# Fitting a nanobody to a helical, charged surface

Helices that mix small hydrophobic patches with charged side chains pose a chemical problem: a binder has to cover the patches without stripping water from polar groups that then find no partner. The target here, a DUF2277 domain-containing protein, presented such a surface to a nanobody (VHH). All structures were computed, and each effect on binding was a judgment drawn from a model's assessment of the interface, not a measurement.

Target sequence: MCRNITALRGLEPAATPEEIQAAALQYVRKVGGLSSISAATRPAVDEAVAEIAAATTRLLERLPERKVPPKTVPPLRRPEVVARLHAHD

Starting nanobody: QWQLVESGGGLVQAGGSLRLSCTASGFTVSDYVTGWYRQTAGNEREWVAFIGTRGRTNYADSVKGRFTISRDNAKNTVYLQMNSLKPEDTAVYYCATLELLEEYGDYFKAYWGQGTPVTVSS

Predicted complex (target, then binder):
């Protein structure tokens, strides 16, 4: 499992909606104790992720600009993760 | 196959209104979170609004109070009513629906429409 919860402030290019959503999902699964997402839990999970992503987007917009970008990059920018997701397509 | 088609964009004067439509085919749009995003040349896509599976809505600060997202389940369509438009709202507008991809990690795949351009003249 990739660590989607990571520094998103100051990335070049800026954090994408997908990166913010992935971090939000990781938070929701951890807090919810969800090893898998069922038809019964998916509506609540999807909505929680959307709300947390919206709040995170506002946070990143409201925080002062970083002068130095973070050392790490989100997993969705790593070639191996991109390749895995494209295999789904 | 999941498809989204945006329509309703065009040229409008500042202070005017437009209603964008996003019609889904291949899936039931109300089963997923759907959002509107916008993009200006040379920039990343910017989140604008979303509507949840139970109809909860949320908006970016820059559009709150001026834009309204809604859904018509019978037409499998999501709308963005844009009022009090400003030149800063000029962008290509995209709708996107999110599918959770558990088998490939904890990621959502976004299914994007082709975009509908909106130009707001001063």
């Amino acid at each position: 499992m990739c660590r989607n919860i990571t520094a998103l402030r100051g990335l070049e290019p800026a954090a994408t909606p997908e990166e913010i959503q992935a971090a939000a999902l990781q938070y929701v699964r951890k807090v919810g104790g969800l090893s898998s997402i069922s038809a019964a839990t998916r509506p609540a999970v999807d909505e929680a992720v959307a709300e947390i992503a919206a709040a995170t987007t506002r946070l990143l917009e409201r925080l002062p600009e970083r002068k130095v970008p973070p050392k790490t990059v989100p997993p969705l920018r790593r070639p191996e993760v991109v390749a895995r997701l494209h295999a789904h397509d | 196959q999941w498809q989204l088609v945006e329509s309703g964009g065009g040229l409008v004067q500042a202070g005017g209104s437009l209603r964008l439509s996003c019609t889904a085919s291949g899936f039931t749009v109300s089963d997923y979170v759907t959002g509107w995003y916008r993009q200006t040349a040379g920039n990343e896509r910017e989140w604008v609004a979303f509507i949840g599976t139970r109809g909860r809505t949320n908006y970016a600060d820059s559009v709150k109070g001026r834009f309204t997202i809604s859904r018509d389940n019978a037409k499998n369509t999501v709308y963005l009513q844009m009022n009090s438009l400003k030149p800063e709202d000029t962008a290509v507008y995209y709708c996107a629906t999110l599918e959770l991809l558990e088998e490939y990690g904890d990621y959502f795949k976004a299914y994007w429409g082709q975009g509908t351009p909106v130009t707001v003249s001063s």

Residues were numbered sequentially along each chain, not by an antibody scheme. Each step was built on the running best and compared with it.

## CDR3 against the target helices

Step 1 combined F108L and Y111L in the binder's CDR3, giving a poorer predicted binder. F108 had rested against target Q21 and L25, while binder Y111 had no consistent partner. The variant could not be placed reliably, so its contacts offered no explanation. Losing the ring at 108 was a plausible cost, but neither substitution could be blamed alone.

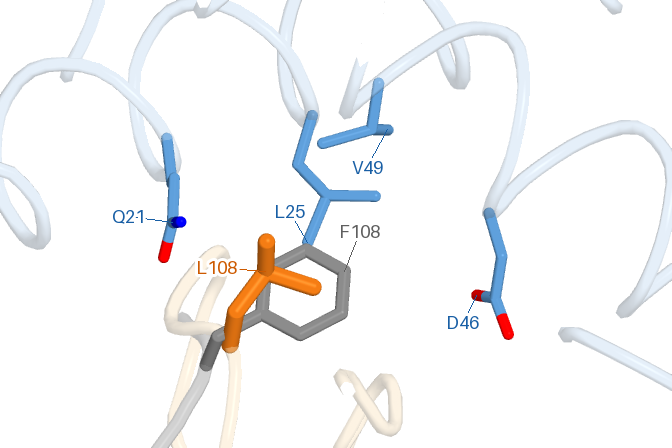
F108L near target Q21, L25, D46 and V49, with the old side chain gray, the new one orange and target residues blue. Each close-up shows one of several predicted models, with close polar atoms joined by dashes; the text goes by what most predictions agree on, which may be fewer bonds.

Step 2, F108Y, was expected to help greatly and became the running best. The tyrosine kept the contact with target L25, gave up Q21, and reached V49 and D46, forming a hydrogen bond to the aspartate. Binder Y32 and T53 also gained contacts with target R42 and P43, respectively. Tyrosine probably suited this spot because its ring could cover hydrophobic side chains while its hydroxyl satisfied the neighboring carboxylate.

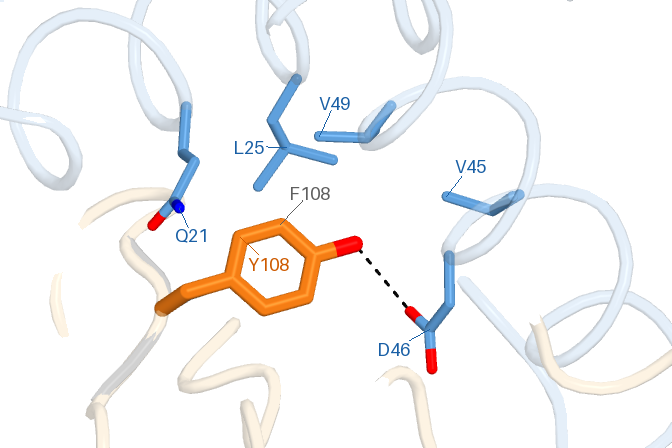
F108Y among target Q21, L25, V45, D46 and V49.

## CDR1 and CDR2

Step 3 paired Y32D with R54W and was predicted to be strongly deleterious. Binder Y32 had lain against target R42, and binder R54 against target A44 and E47, with a backbone hydrogen bond to the latter. No trustworthy arrangement emerged for the variant. Removing an aromatic contact, or replacing a positive charge near an acid with a bulky ring, could each have contributed.

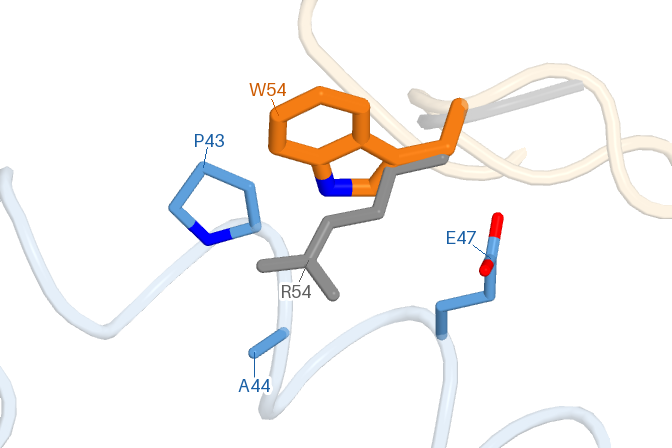
R54W, with the variant laid onto the earlier pose, near target P43, A44 and E47.

Y59L, in step 4, was predicted to be neutral and was not kept. Both residues hydrogen-bonded to target R58 through the binder's backbone, which probably explained why the side chain mattered little.

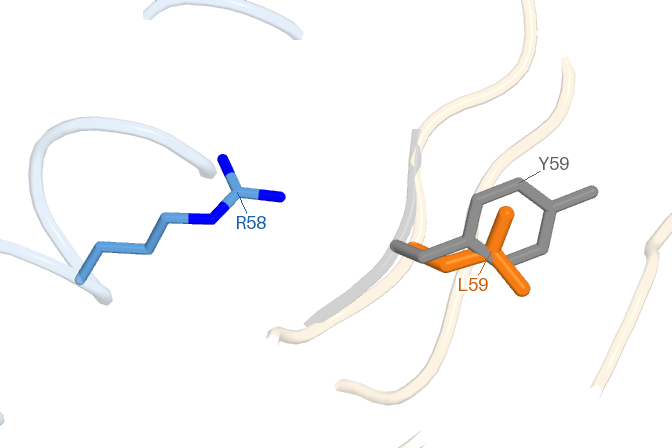
Y59L beside target R58.

## Along CDR3, with a neighbor in CDR2

Step 5 introduced G105P, which gave a better predicted binder and was carried forward. The glycine had made no lasting contact, whereas proline lay against target R29 and hydrogen-bonded to it through the backbone. Elsewhere, binder E44 reached target T16, and binder T53 let go of target P43. Proline restricts backbone motion and may have settled the loop against the arginine, at least in this version of the nanobody.

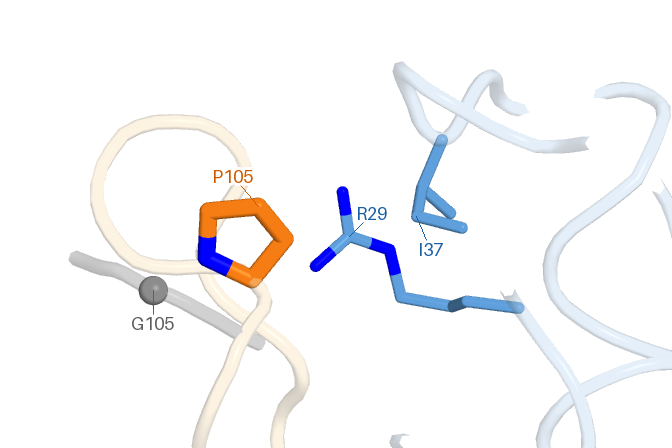
G105P, with the old binder laid onto the new pose, near target R29 and I37.

Y107Q, in step 6, was expected to hurt. The tyrosine had nestled among target N4, A22, L76, V81 and L85 and hydrogen-bonded to N4. Glutamine retained only L85, and the backbone bond from binder P105 to target R29 disappeared too. A smaller, flexible, polar side chain apparently could not fill this largely hydrophobic pocket, so the tyrosine stayed.

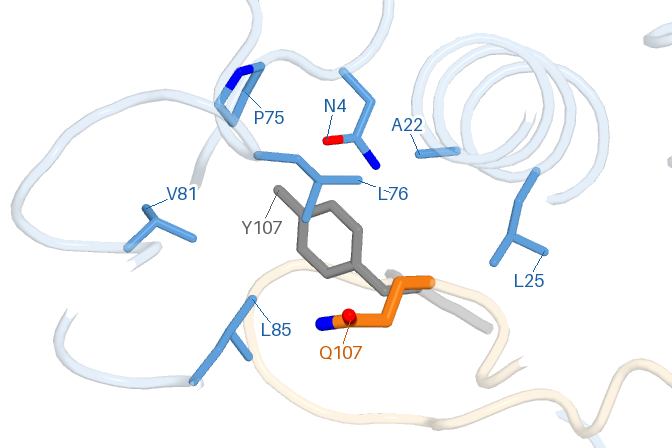
Y107Q among target N4, A22, L76, V81 and L85.

Step 7 joined T53S in CDR2 with A110F in CDR3; the pair was predicted to be beneficial and entered the running best. Binder T53 had hydrogen-bonded to target E47, while serine only grazed target P43. Binder A110 had lacked a regular partner, but phenylalanine spread across target P17, E18 and Q21. Binder L98 and Y108 also met target Q21 as binder Y37 lost its hydrogen bond there, and binder W112 gained one to target E18. A ring covering proline and the carbon stems of polar side chains was an attractive explanation, although neither substitution was tested alone.

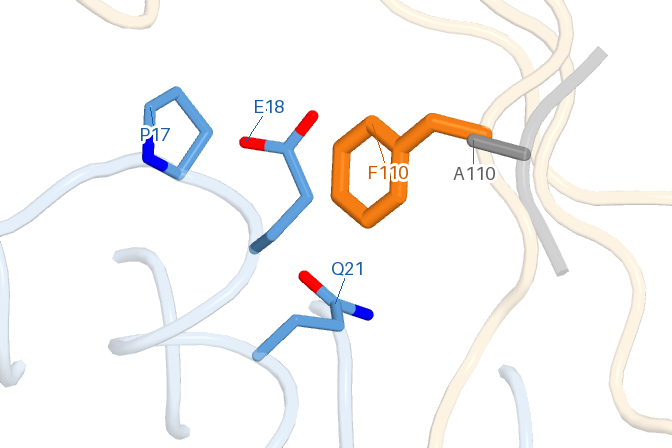
A110F beside target P17, E18 and Q21.

Step 8, the reversal P105G, was expected to make little difference, and proline remained. The contacts from this position to target R29 vanished, while binder S53 gained a backbone hydrogen bond to target E47 and binder E44 reached target A14. Those shifts may have compensated. Proline's earlier advantage thus seemed to depend on the surrounding sequence.

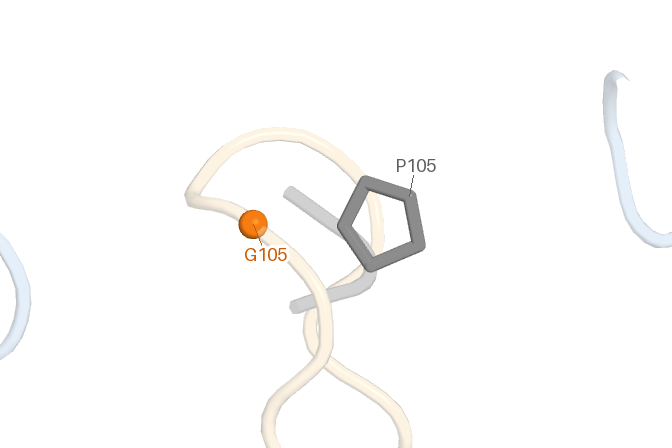
P105G, with the old binder laid onto the new pose.

In step 9, P105M and Y107K together made a poorer predicted binder. Methionine preserved proline's interactions with target R29 and extended to target S35, S36 and I37. Lysine kept only target L85 from the tyrosine's pocket, and the salt bridge between binder D106 and target R29 was lost. The resemblance to Y107Q pointed to position 107 as the likelier cause, since a charged chain is a poor substitute for a ring among hydrophobic residues, though methionine could not be cleared.

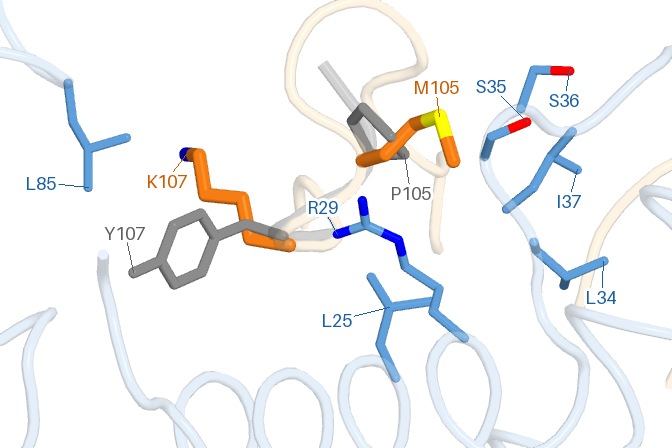
Y107K and P105M near target L25, R29, S35, S36, I37 and L85.

## The acidic helix and its adjoining loop

Step 10 tested R56T in CDR2, which was predicted to be neutral and was set aside. Arginine had lain along target E47 and E51, forming a salt bridge with E51; threonine hydrogen-bonded to E47 instead. Surface salt bridges often yield little because both charges are already well solvated, so the exchange may have been an even one.

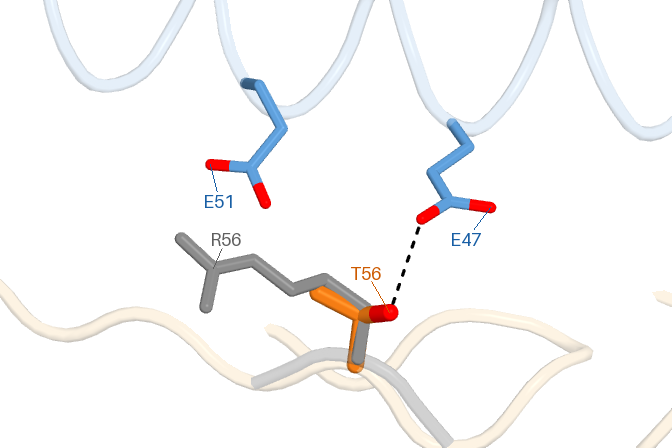
R56T beside target E47 and E51.

E102P in CDR3, step 11, was expected neither to help nor to hurt. The glutamate had touched target S38 and hydrogen-bonded to the backbone of target A39, whereas proline found no stable partner. These loop contacts seemed dispensable, but the running best kept its glutamate.

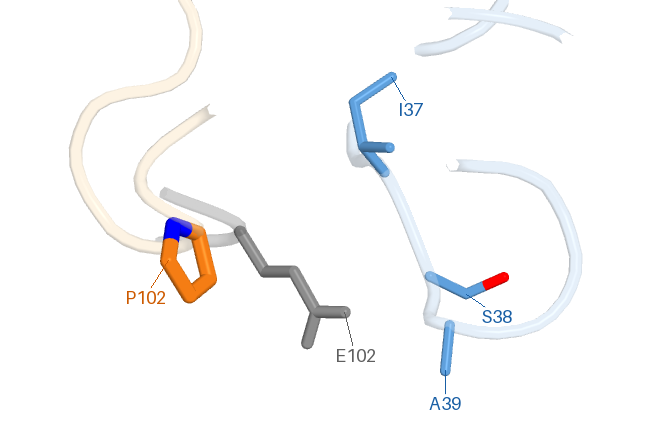
E102P near target I37, S38 and A39.

Step 12, P105W, gave a comparable predicted binder and was not adopted. Tryptophan maintained the contact and backbone hydrogen bond with target R29 and added target S36 and I37. With glycine, proline and tryptophan performing alike in this background, extra surface against this loop appeared to be worth little.

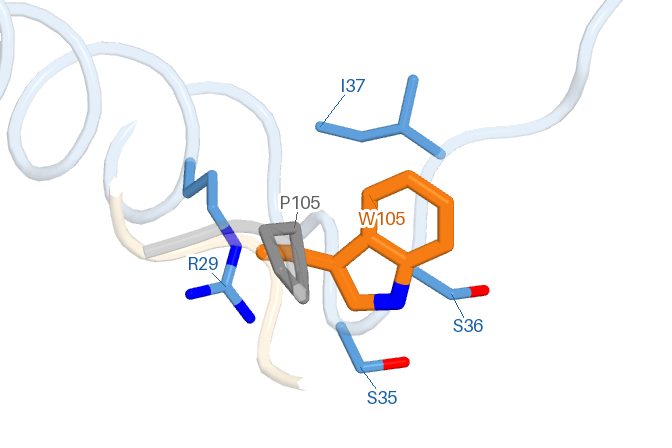
P105W near target R29, S35, S36 and I37.

F50W in CDR2, step 13, was predicted to be neutral, leaving phenylalanine in place. Both rings covered target A50 and E51, and tryptophan added a hydrogen bond to the backbone of A50. Binder E46 also came near the like-charged target E61. The new bond may have offered little because helical backbone groups are usually already satisfied.

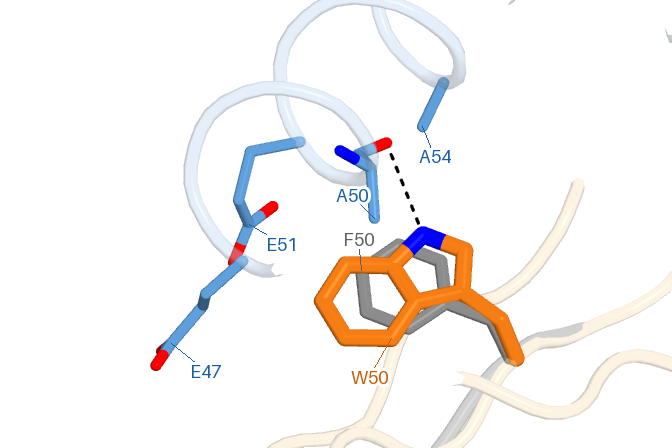
F50W beside target E47, A50, E51 and A54.

Step 14 combined E102D and Y108F and was predicted to be deleterious. The shorter acid at 102 lost target S38 and A39 and merely brushed I37. Phenylalanine at 108 still contacted target Q21, L25, D46 and V49, but could not hydrogen-bond to D46, and binder Y32 lost touch with target R42. Because position 102 had tolerated proline, and F108Y alone had brought a large predicted gain, the missing hydroxyl was the more probable cause.

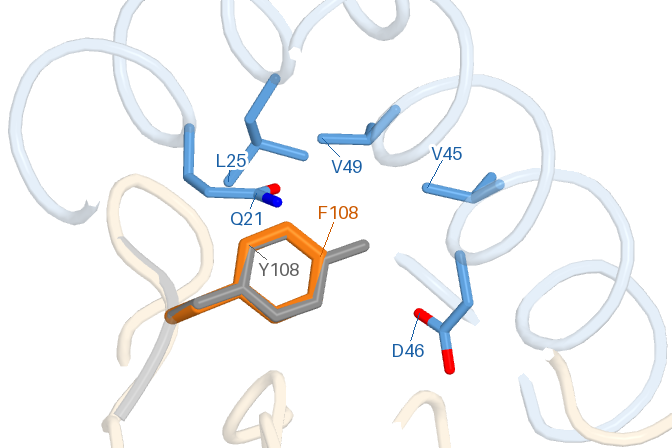
Y108F among target Q21, L25, V45, D46 and V49.

## CDR2 against the charged side chains

In step 15, N58F was expected to leave binding much the same and was not retained. Asparagine's hydrogen bonds to target E51 and R58 gave way to ring contacts with target E51 and A54. Binder F50 and R56 lost their close packing against target E51, while R56 gained a salt bridge to target E47. The gains and losses apparently balanced.

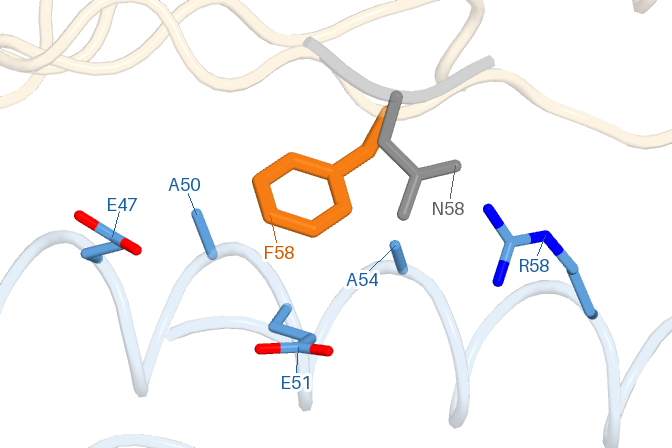
N58F near target E47, A50, E51, A54 and R58.

Step 16, R54K, was predicted to be neutral, and arginine stayed. Its salt bridge to target E47 dwindled to a glancing contact with lysine. That particular pairing seemed unimportant, although lysine preserved the positive charge and so did not test whether charge itself mattered.

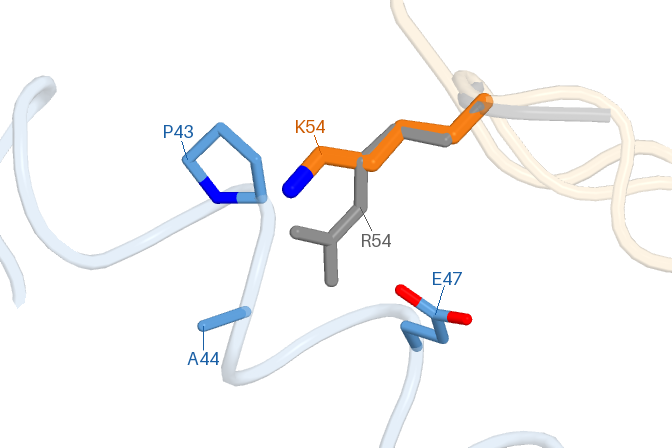
R54K near target P43, A44 and E47.

## The whole interface

The overall best design came from step 7 and carried T53S, G105P, F108Y and A110F. It was a far better predicted binder than the start, with a confidently modelled interface.

Final nanobody: QWQLVESGGGLVQAGGSLRLSCTASGFTVSDYVTGWYRQTAGNEREWVAFIGSRGRTNYADSVKGRFTISRDNAKNTVYLQMNSLKPEDTAVYYCATLELLEEYPDYYKFYWGQGTPVTVSS

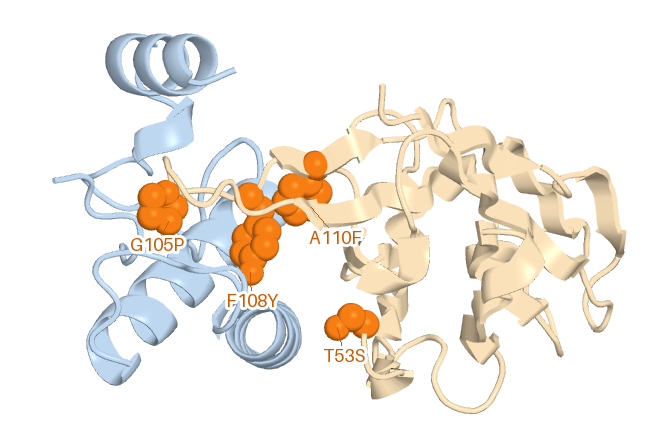
The final complex, with the target pale blue, the binder pale orange and side chains that differ from the start as orange spheres.

The predictions favored an interface carried by aromatic residues in CDR3. Binder position 108 did best with tyrosine, its ring against target L25 and V49 and its hydroxyl paired with target D46. Position 107 also favored tyrosine, filling the pocket around target A22, L76, V81 and L85 while bonding to N4. Phenylalanine at 110, over target P17, E18 and Q21, was favored in company with serine at 53.

Proline at binder position 105 was a reasonable choice whose benefit depended on context. Positions 50, 54, 56, 58, 59 and 102 each tolerated a single substitution without predicted gain. The predictions argued against flexible polar or charged side chains at 107, against combinations that removed the ring or hydroxyl at 108, and against pairing aspartate at 32 with tryptophan at 54.